Editing a minibinder against a siderophore-interacting protein

The target was a siderophore-interacting protein from Bacteriovoracales.

Target sequence: MLAGPGPRKIYDFPQTDYLMFCDLTSINAVRAYLNLVPESATGKAIIFVPTLEDIQKLPTRSRISIEFITEDSDDLYAKHAMNYTELSSKTIVFAGGEHHKVMALRNFLFKEKELPQDNVFISSYWKRGMNDEEFRKEKKANRSS

Starting minibinder sequence: MELKIVSSLEDALRLSEEENAAILLEPPDDNGKYEAKLVYRDEDDPGHVIIATVKADSKEEAVRLLKEVKERLDAQQ

The predicted pose of the binder on its target:
């Protein structure tokens, strides 16, 4: 796996709302955060998985709900953020995974919802400087499946 | 235990509190595909909600897939 820079780390876990997005490449980060947030934390973790067999329980003492999605789209993260009615300027957002999903989410959070950058911890695992042809081919193959 | 099918997320969340799980079924899309969600609460942690979303060619297939997901979740610790 070709990795870009890691996401900004969350160091403080206040009693607030959390919205988290991942795929299988970044699920370990979400698993770790679900164990670090306080029991009173609320929110949602959206997890893209390629098959129903990847659906699993992720232990947490918090009230954060977990949603597994198998349908793939470039706007997957952004759509779920748009439908998350509790989203506010106090929500802490984590996202990791595929570039197009992350970028669509970033646009929504900063341009439409105007969330503070200090509350947004997102990163693409694939960078523009990586092999563009292979990256482009992989994205096209995922879209047609 | 029977999985009830409802048409709103609010009803699915409420029913899952009482019955462990419920199925939210959406109308079919323009291609005739049915989107459905299992809303699931672990018996050991009923305040914690897990949602699984599937698409299928028929209502019956969507329900079948979500029953399999429920069985898989029930088997995990």

Every structure and binding outcome described here was predicted by computation, and none was measured.

Round 1 made the edit Asp42Trp in a binder loop, and predicted affinity fell. The aspartate had lain against target Lys57 and formed a salt bridge with it. Tryptophan kept the contact but had no charge to offer. Binder Asp44 picked up a bridge to the lysine, while the backbones of binder Leu73 and Gln76 lost their hydrogen bonds to it, suggesting a disturbed arrangement around Lys57. The starting design remained the baseline, meaning the best design so far.

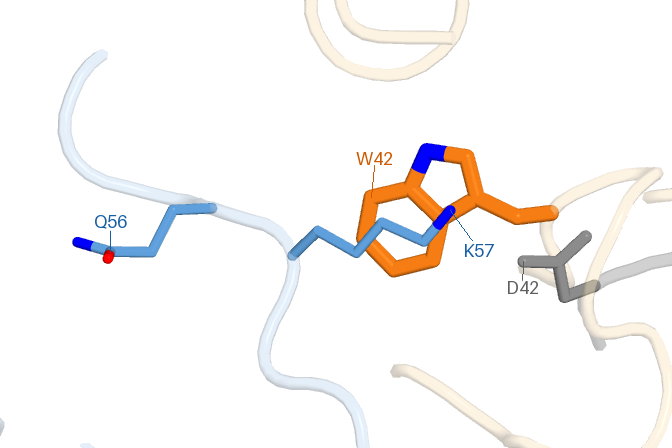
Asp42Trp near target Gln56 and Lys57, with the old side chain in gray, the new one in orange and target residues in blue. These views use one predicted model apiece and draw its polar contacts as dashes; the discussion ignores those that don't recur across predictions.

Round 2 combined Tyr40Gln, Val49Phe and Leu73Asp, for a large predicted loss, and the set was discarded. Binder Tyr40 had rested against target Lys57, Val49 against target Ser65, and Leu73 against target Ile55, Gln56 and Lys57. The variant could not be placed reliably on the target, so its new contacts were unknown and no single edit could be blamed.

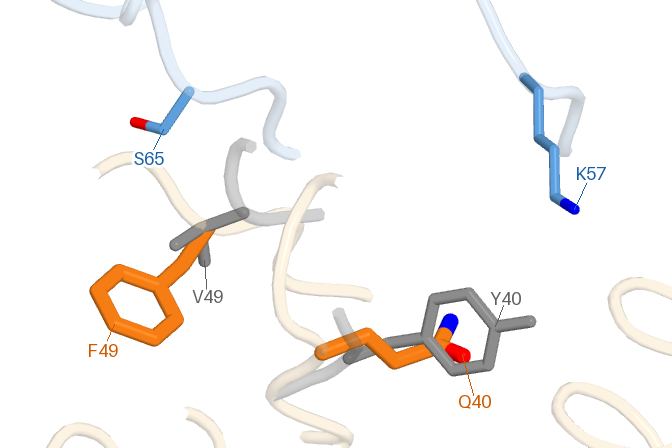
Val49Phe and Tyr40Gln, laid onto the earlier design's pose, with target Lys57 and Ser65.

In round 3, Lys37Phe was computed to be unfavorable and was dropped. From the binder's second strand, the lysine had formed a salt bridge with target Glu67. Phenylalanine made no lasting contact, so the edit apparently removed a charge pair and supplied nothing in return.

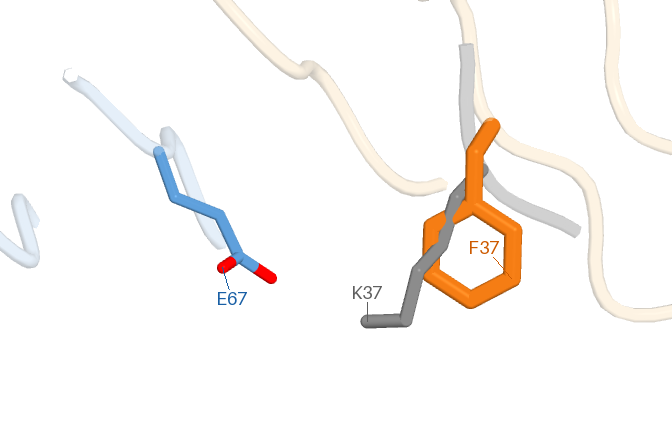
Lys37Phe with target Glu67.

Glu35Asp, in round 4, left predicted affinity essentially unchanged. This second-strand position engaged the target with neither side chain, and shortening it preserved the charge. The baseline kept its glutamate.

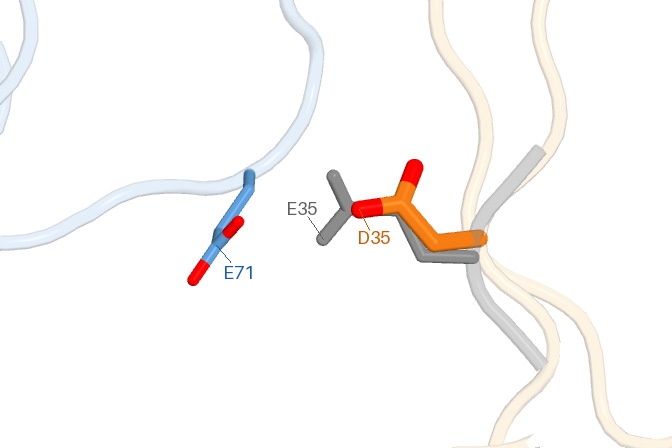
Glu35Asp with target Glu71.

Round 5 tried Leu73His, and predicted affinity fell sharply, leaving the baseline as it was. The leucine, on the binder's second helix, had nestled against target Ile55, Gln56 and Lys57. With histidine there, no dependable binding arrangement emerged. A rigid, more polar ring probably suited this spot less well than a hydrophobic aliphatic side chain.

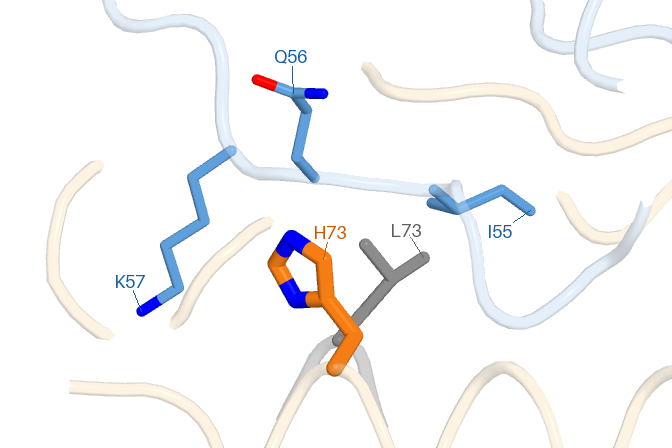
Leu73His with target Ile55, Gln56 and Lys57.

Round 6 introduced Ala52Asp on the binder's third strand. It brought a large predicted loss and was rejected. The alanine had only grazed target Ile55 and Phe68, yet the aspartate variant had no trustworthy placement. Burying a charge beside hydrophobic residues costs it the surrounding water, which may explain why so light a contact was so sensitive.

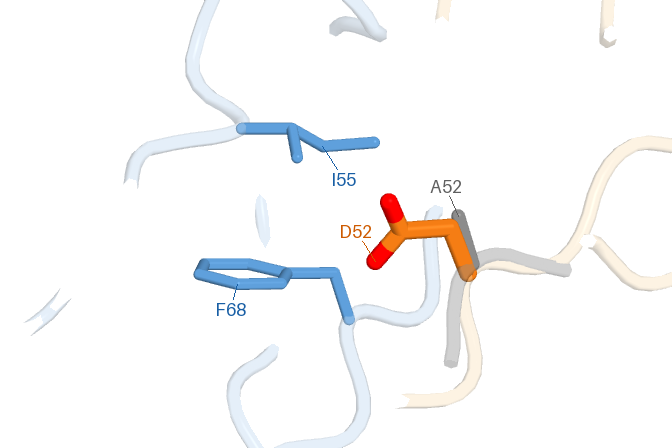
Ala52Asp, laid onto the earlier design's pose, with target Ile55 and Phe68.

With Asp45Phe in round 7, predicted affinity rose. The aspartate, in a binder loop, had merely brushed target Thr60, whereas phenylalanine lay against both Pro59 and Thr60. Aromatic rings sit well on proline rings and threonine methyl groups, so the added nonpolar contact was a likely cause. This variant became the baseline.

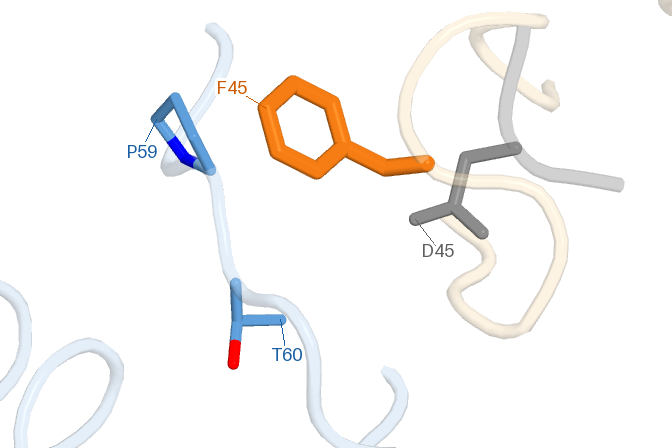
Asp45Phe with target Pro59 and Thr60.

Round 8 placed Glu43Pro in the same loop, for a predicted gain, and the edit was carried forward. Neither residue held a contact with the target, so contacts did not explain the result. Proline restricts the backbone and might have steadied the loop in a useful shape.

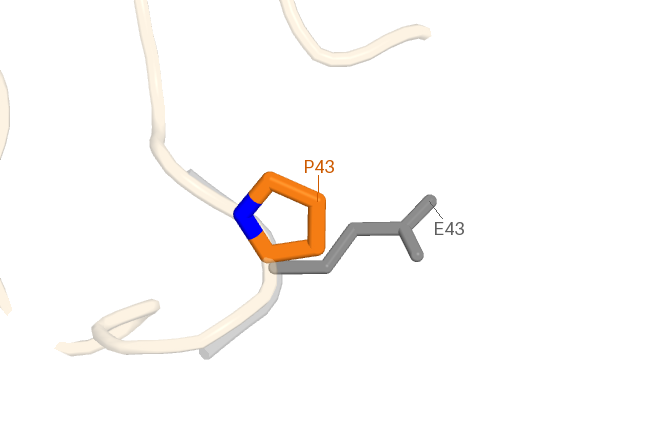
Glu43Pro, with no target residue close enough to be drawn.

Gly47Gln was computed to be unfavorable in round 9 and was not kept. The loop glycine had sat at the fringe of target Ser62 and Arg63. Glutamine only skimmed target Arg61, and the neighboring binder His48 lost its contact with Arg63. In this setting, the longer side chain seemed to disturb the loop without finding a partner.

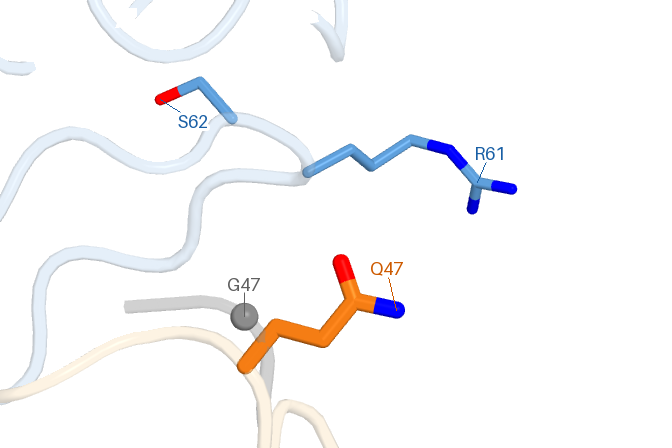
Gly47Gln with target Arg61 and Ser62.

Round 10 made the edit Val49Gly, and predicted affinity fell, so valine stayed. Glycine preserved the backbone hydrogen bond with target Ile66 but gave up the side-chain contact with target Ser65. Binder Leu73 also lost its backbone bond to target Lys57. Less contact and more flexibility just before the binder's third strand could both have contributed.

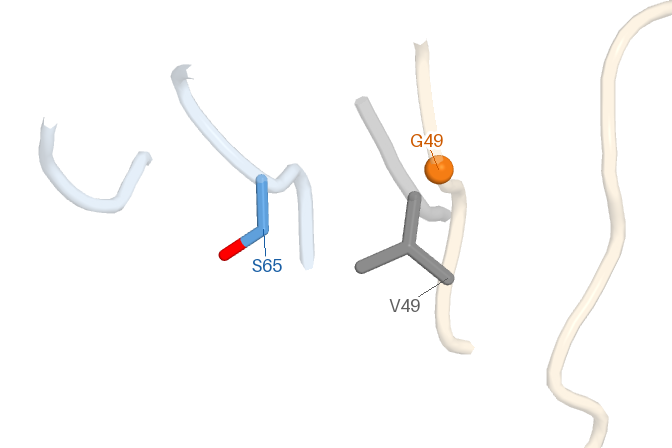
Val49Gly with target Ser65.

Val69Met, in round 11, produced a large predicted loss and was set aside. Both side chains reached from the second helix to target Leu52 and Ile55. Binder Arg72 gained a salt bridge with target Glu53, while binder Gln76 lost its backbone bond to target Lys57. These changes hardly accounted for so large a drop, though the longer methionine may have crowded a space that fitted valine.

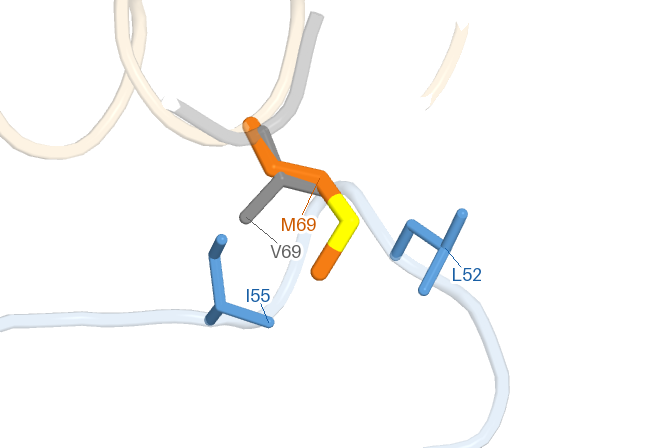
Val69Met with target Leu52 and Ile55.

In round 12, His48Gln lowered predicted affinity, and the baseline stood. The loop histidine had contacted target Thr60 and Arg63. Glutamine kept Thr60, reached Ile66 and hydrogen-bonded to the backbone of target Leu58, but it let go of Arg63. The new contacts apparently did not make up for that.

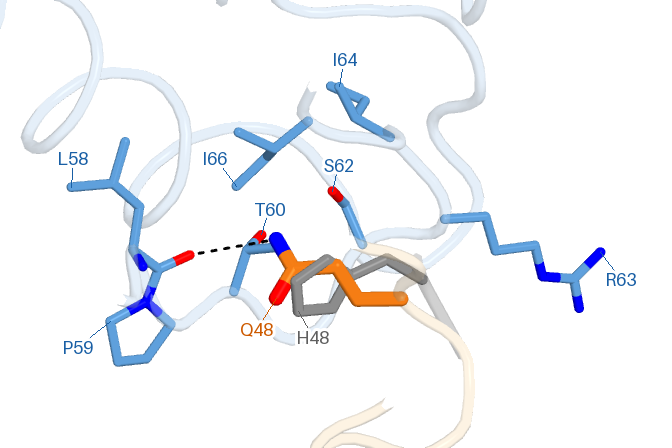
His48Gln with target Leu58, Thr60, Arg63, Ile66 and their neighbors.

Round 13 tested Phe45Leu, which was computed to be unfavorable. In the baseline, the phenylalanine spanned target Pro59, Thr60 and Arg61. Leucine reached only Pro59, and binder His48 again parted from target Arg63. Hydrophobicity alone seemed insufficient here, with the ring's broad face mattering too. Phenylalanine was retained.

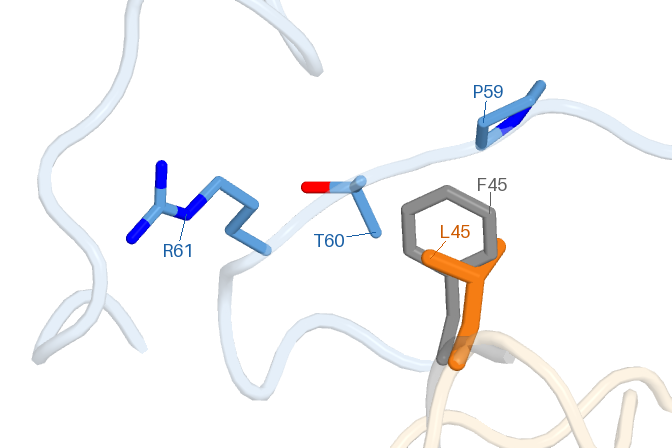
Phe45Leu with target Pro59, Thr60 and Arg61.

Round 14 made the edit Thr53Val on the third strand, and predicted affinity rose. Threonine had hydrogen-bonded to target Glu67. Valine, similar in shape but nonpolar, lay against Glu67 and Ile69 and kept the backbone pairing with target Phe68. Binder Lys37 lost its salt bridge with Glu67, and binder Leu73 its backbone bond to target Lys57. The better hydrophobic fit presumably outweighed these polar links, and the variant became the baseline.

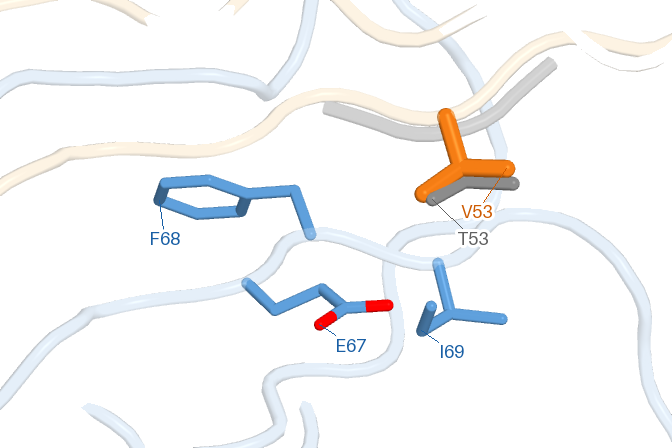
Thr53Val with target Glu67, Phe68 and Ile69.

Round 15 combined Ile50Val, Val54Thr and Leu73Met. Predicted affinity fell steeply, and none was adopted. Binder residue 50 traded target Lys57 for Ile66 while keeping Phe68, and the more polar Thr54 still touched target Leu52. Met73 lost target Gln56 but regained the backbone bond to Lys57. Binder Gln76 lost its hold on target Ile55 and Gln56, and binder Glu68 came close to the like-charged target Glu53. The helix may have settled less well, but the edits' separate effects were unknown.

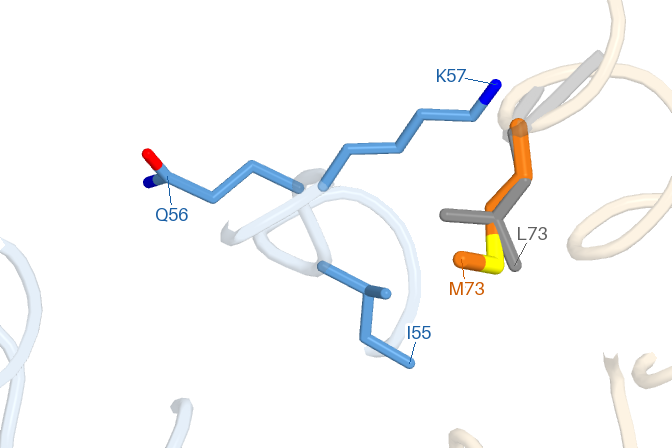
Leu73Met with target Ile55, Gln56 and Lys57.

Lys55Tyr gave a predicted loss in round 16, so the lysine stayed. On the third strand, it had formed a salt bridge with target Glu71. Tyrosine touched that glutamate but could not complement its charge, the likeliest reason for the decline. New contacts from binder His48 to target Ile64 and Ile66 did not compensate.

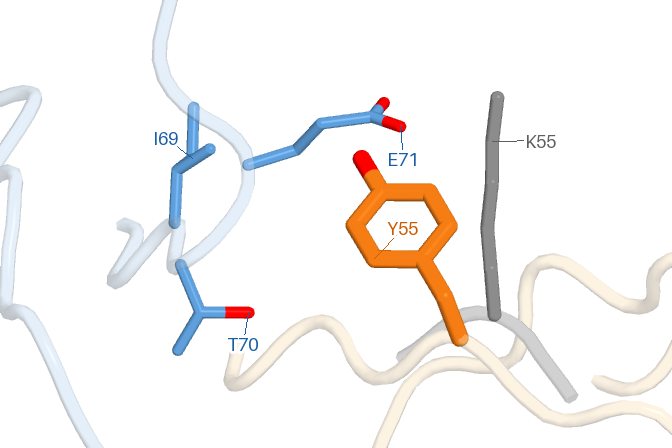
Lys55Tyr with target Ile69, Thr70 and Glu71.

Round 17 tried Ile51Phe, with no clear change in predicted affinity, and the baseline kept isoleucine. Both residues paired through their backbones with target Ile66 and Phe68 and rested against Glu67. Nearby contacts shifted, including a restored bridge from binder Lys37 to Glu67, without net benefit. This strand position appeared to contribute largely through its backbone.

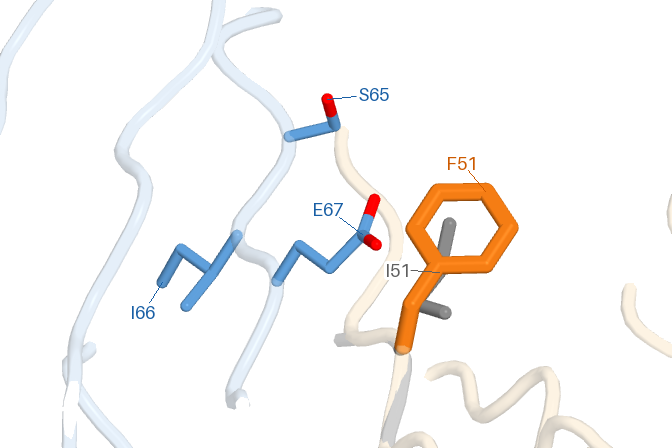
Ile51Phe with target Ser65, Ile66 and Glu67.

In round 18, Ser8Thr, Gly47Gln and Glu68Arg together were computed to be unfavorable and were dropped. Binder residue 8 stayed clear of the target, and Gln47, like the glycine, only brushed target Ser62 and Arg63. Arg68 created a salt bridge with target Glu53, and binder His48 and Lys55 added contacts. The contacts therefore did not explain the loss. Gly47Gln had been unfavorable alone, but its share here could not be separated.

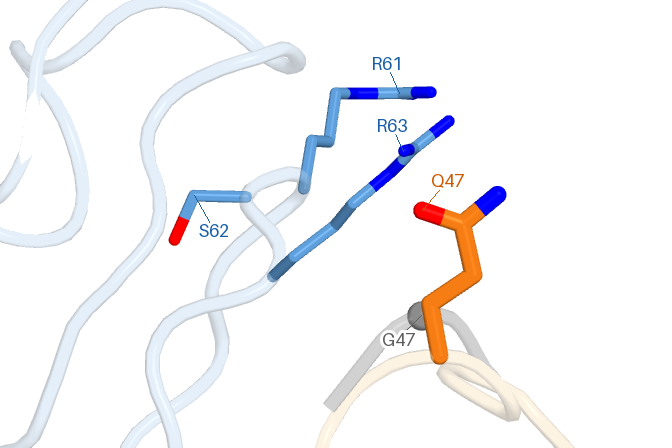
Gly47Gln with target Arg61, Ser62 and Arg63.

Round 19 combined Gly47Gln, His48Gly and Glu71Ala, for a predicted gain, and all were carried forward. Gln47 now lay along target Arg63 and hydrogen-bonded to it. Gly48 gave up the histidine's contacts with target Thr60 and Arg63 but formed a backbone hydrogen bond with target Ser62, and binder Phe45 gained contact with target Arg61. Binder residue 71 had no stable target contact before or after. Removing the histidine may have given the glutamine the room and backbone freedom it had lacked, although no variant isolated that effect.

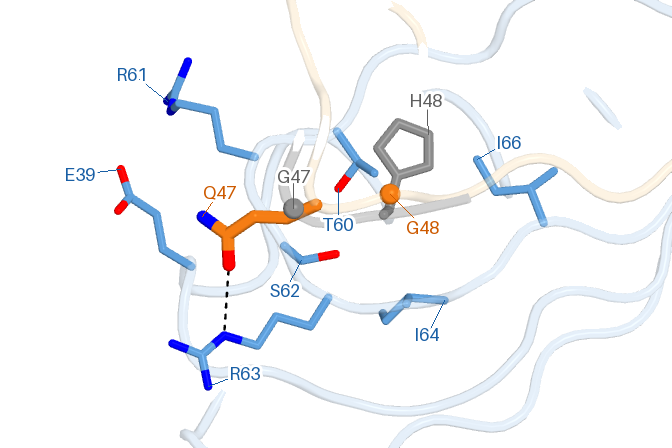
His48Gly and Gly47Gln with target Thr60, Arg61, Ser62, Arg63 and nearby residues.

That variant was the best overall, carrying Glu43Pro, Asp45Phe, Gly47Gln, His48Gly, Thr53Val and Glu71Ala. Its predicted affinity was far above that of the starting design, and its interface was modelled with confidence.

Final minibinder sequence: MELKIVSSLEDALRLSEEENAAILLEPPDDNGKYEAKLVYRDPDFPQGVIIAVVKADSKEEAVRLLKEVKARLDAQQ

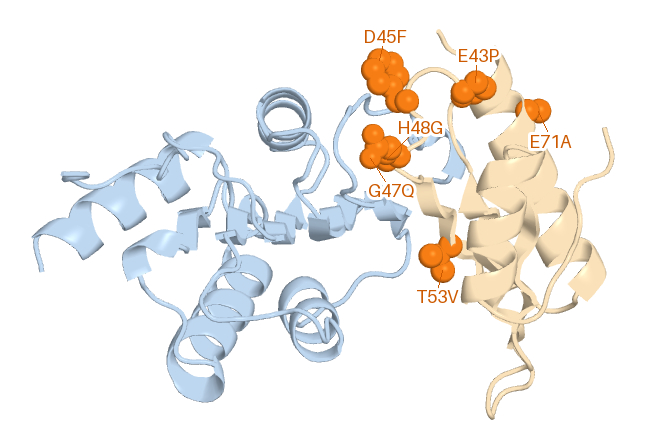
The whole final complex, with the target in pale blue, the binder in pale orange and side chains that differ from the start as orange spheres.

Taken together, the predictions favored a binder that paired the backbone of residues 49, 51 and 53 with target Ile66 and Phe68. Along this stretch they favored valine over glycine at 49, accepted isoleucine or phenylalanine at 51, and preferred alanine to aspartate at 52 and valine to threonine at 53. Binder Ile50, Val54, Leu65, Val69 and Leu73 supplied aliphatic contact across target Leu52, Ile55, Lys57 and Phe68, with Gln76 hydrogen-bonding to the backbone of target Ile55 and Lys57. Added length at 69 and histidine at 73 were strongly disfavored.

In the binder's loop, the predictions favored proline at 43 and an aromatic ring at 45, facing target Pro59 to Arg61. Glutamine at 47, facing target Arg63, was favored only in the combination that included glycine at 48. They also favored keeping the charge pairs of binder Asp42 with target Lys57 and binder Lys55 with target Glu71, and disfavored swapping those binder residues, or Lys37, for aromatics. Additional salt bridges or hydrogen bonds did not by themselves ensure a predicted gain.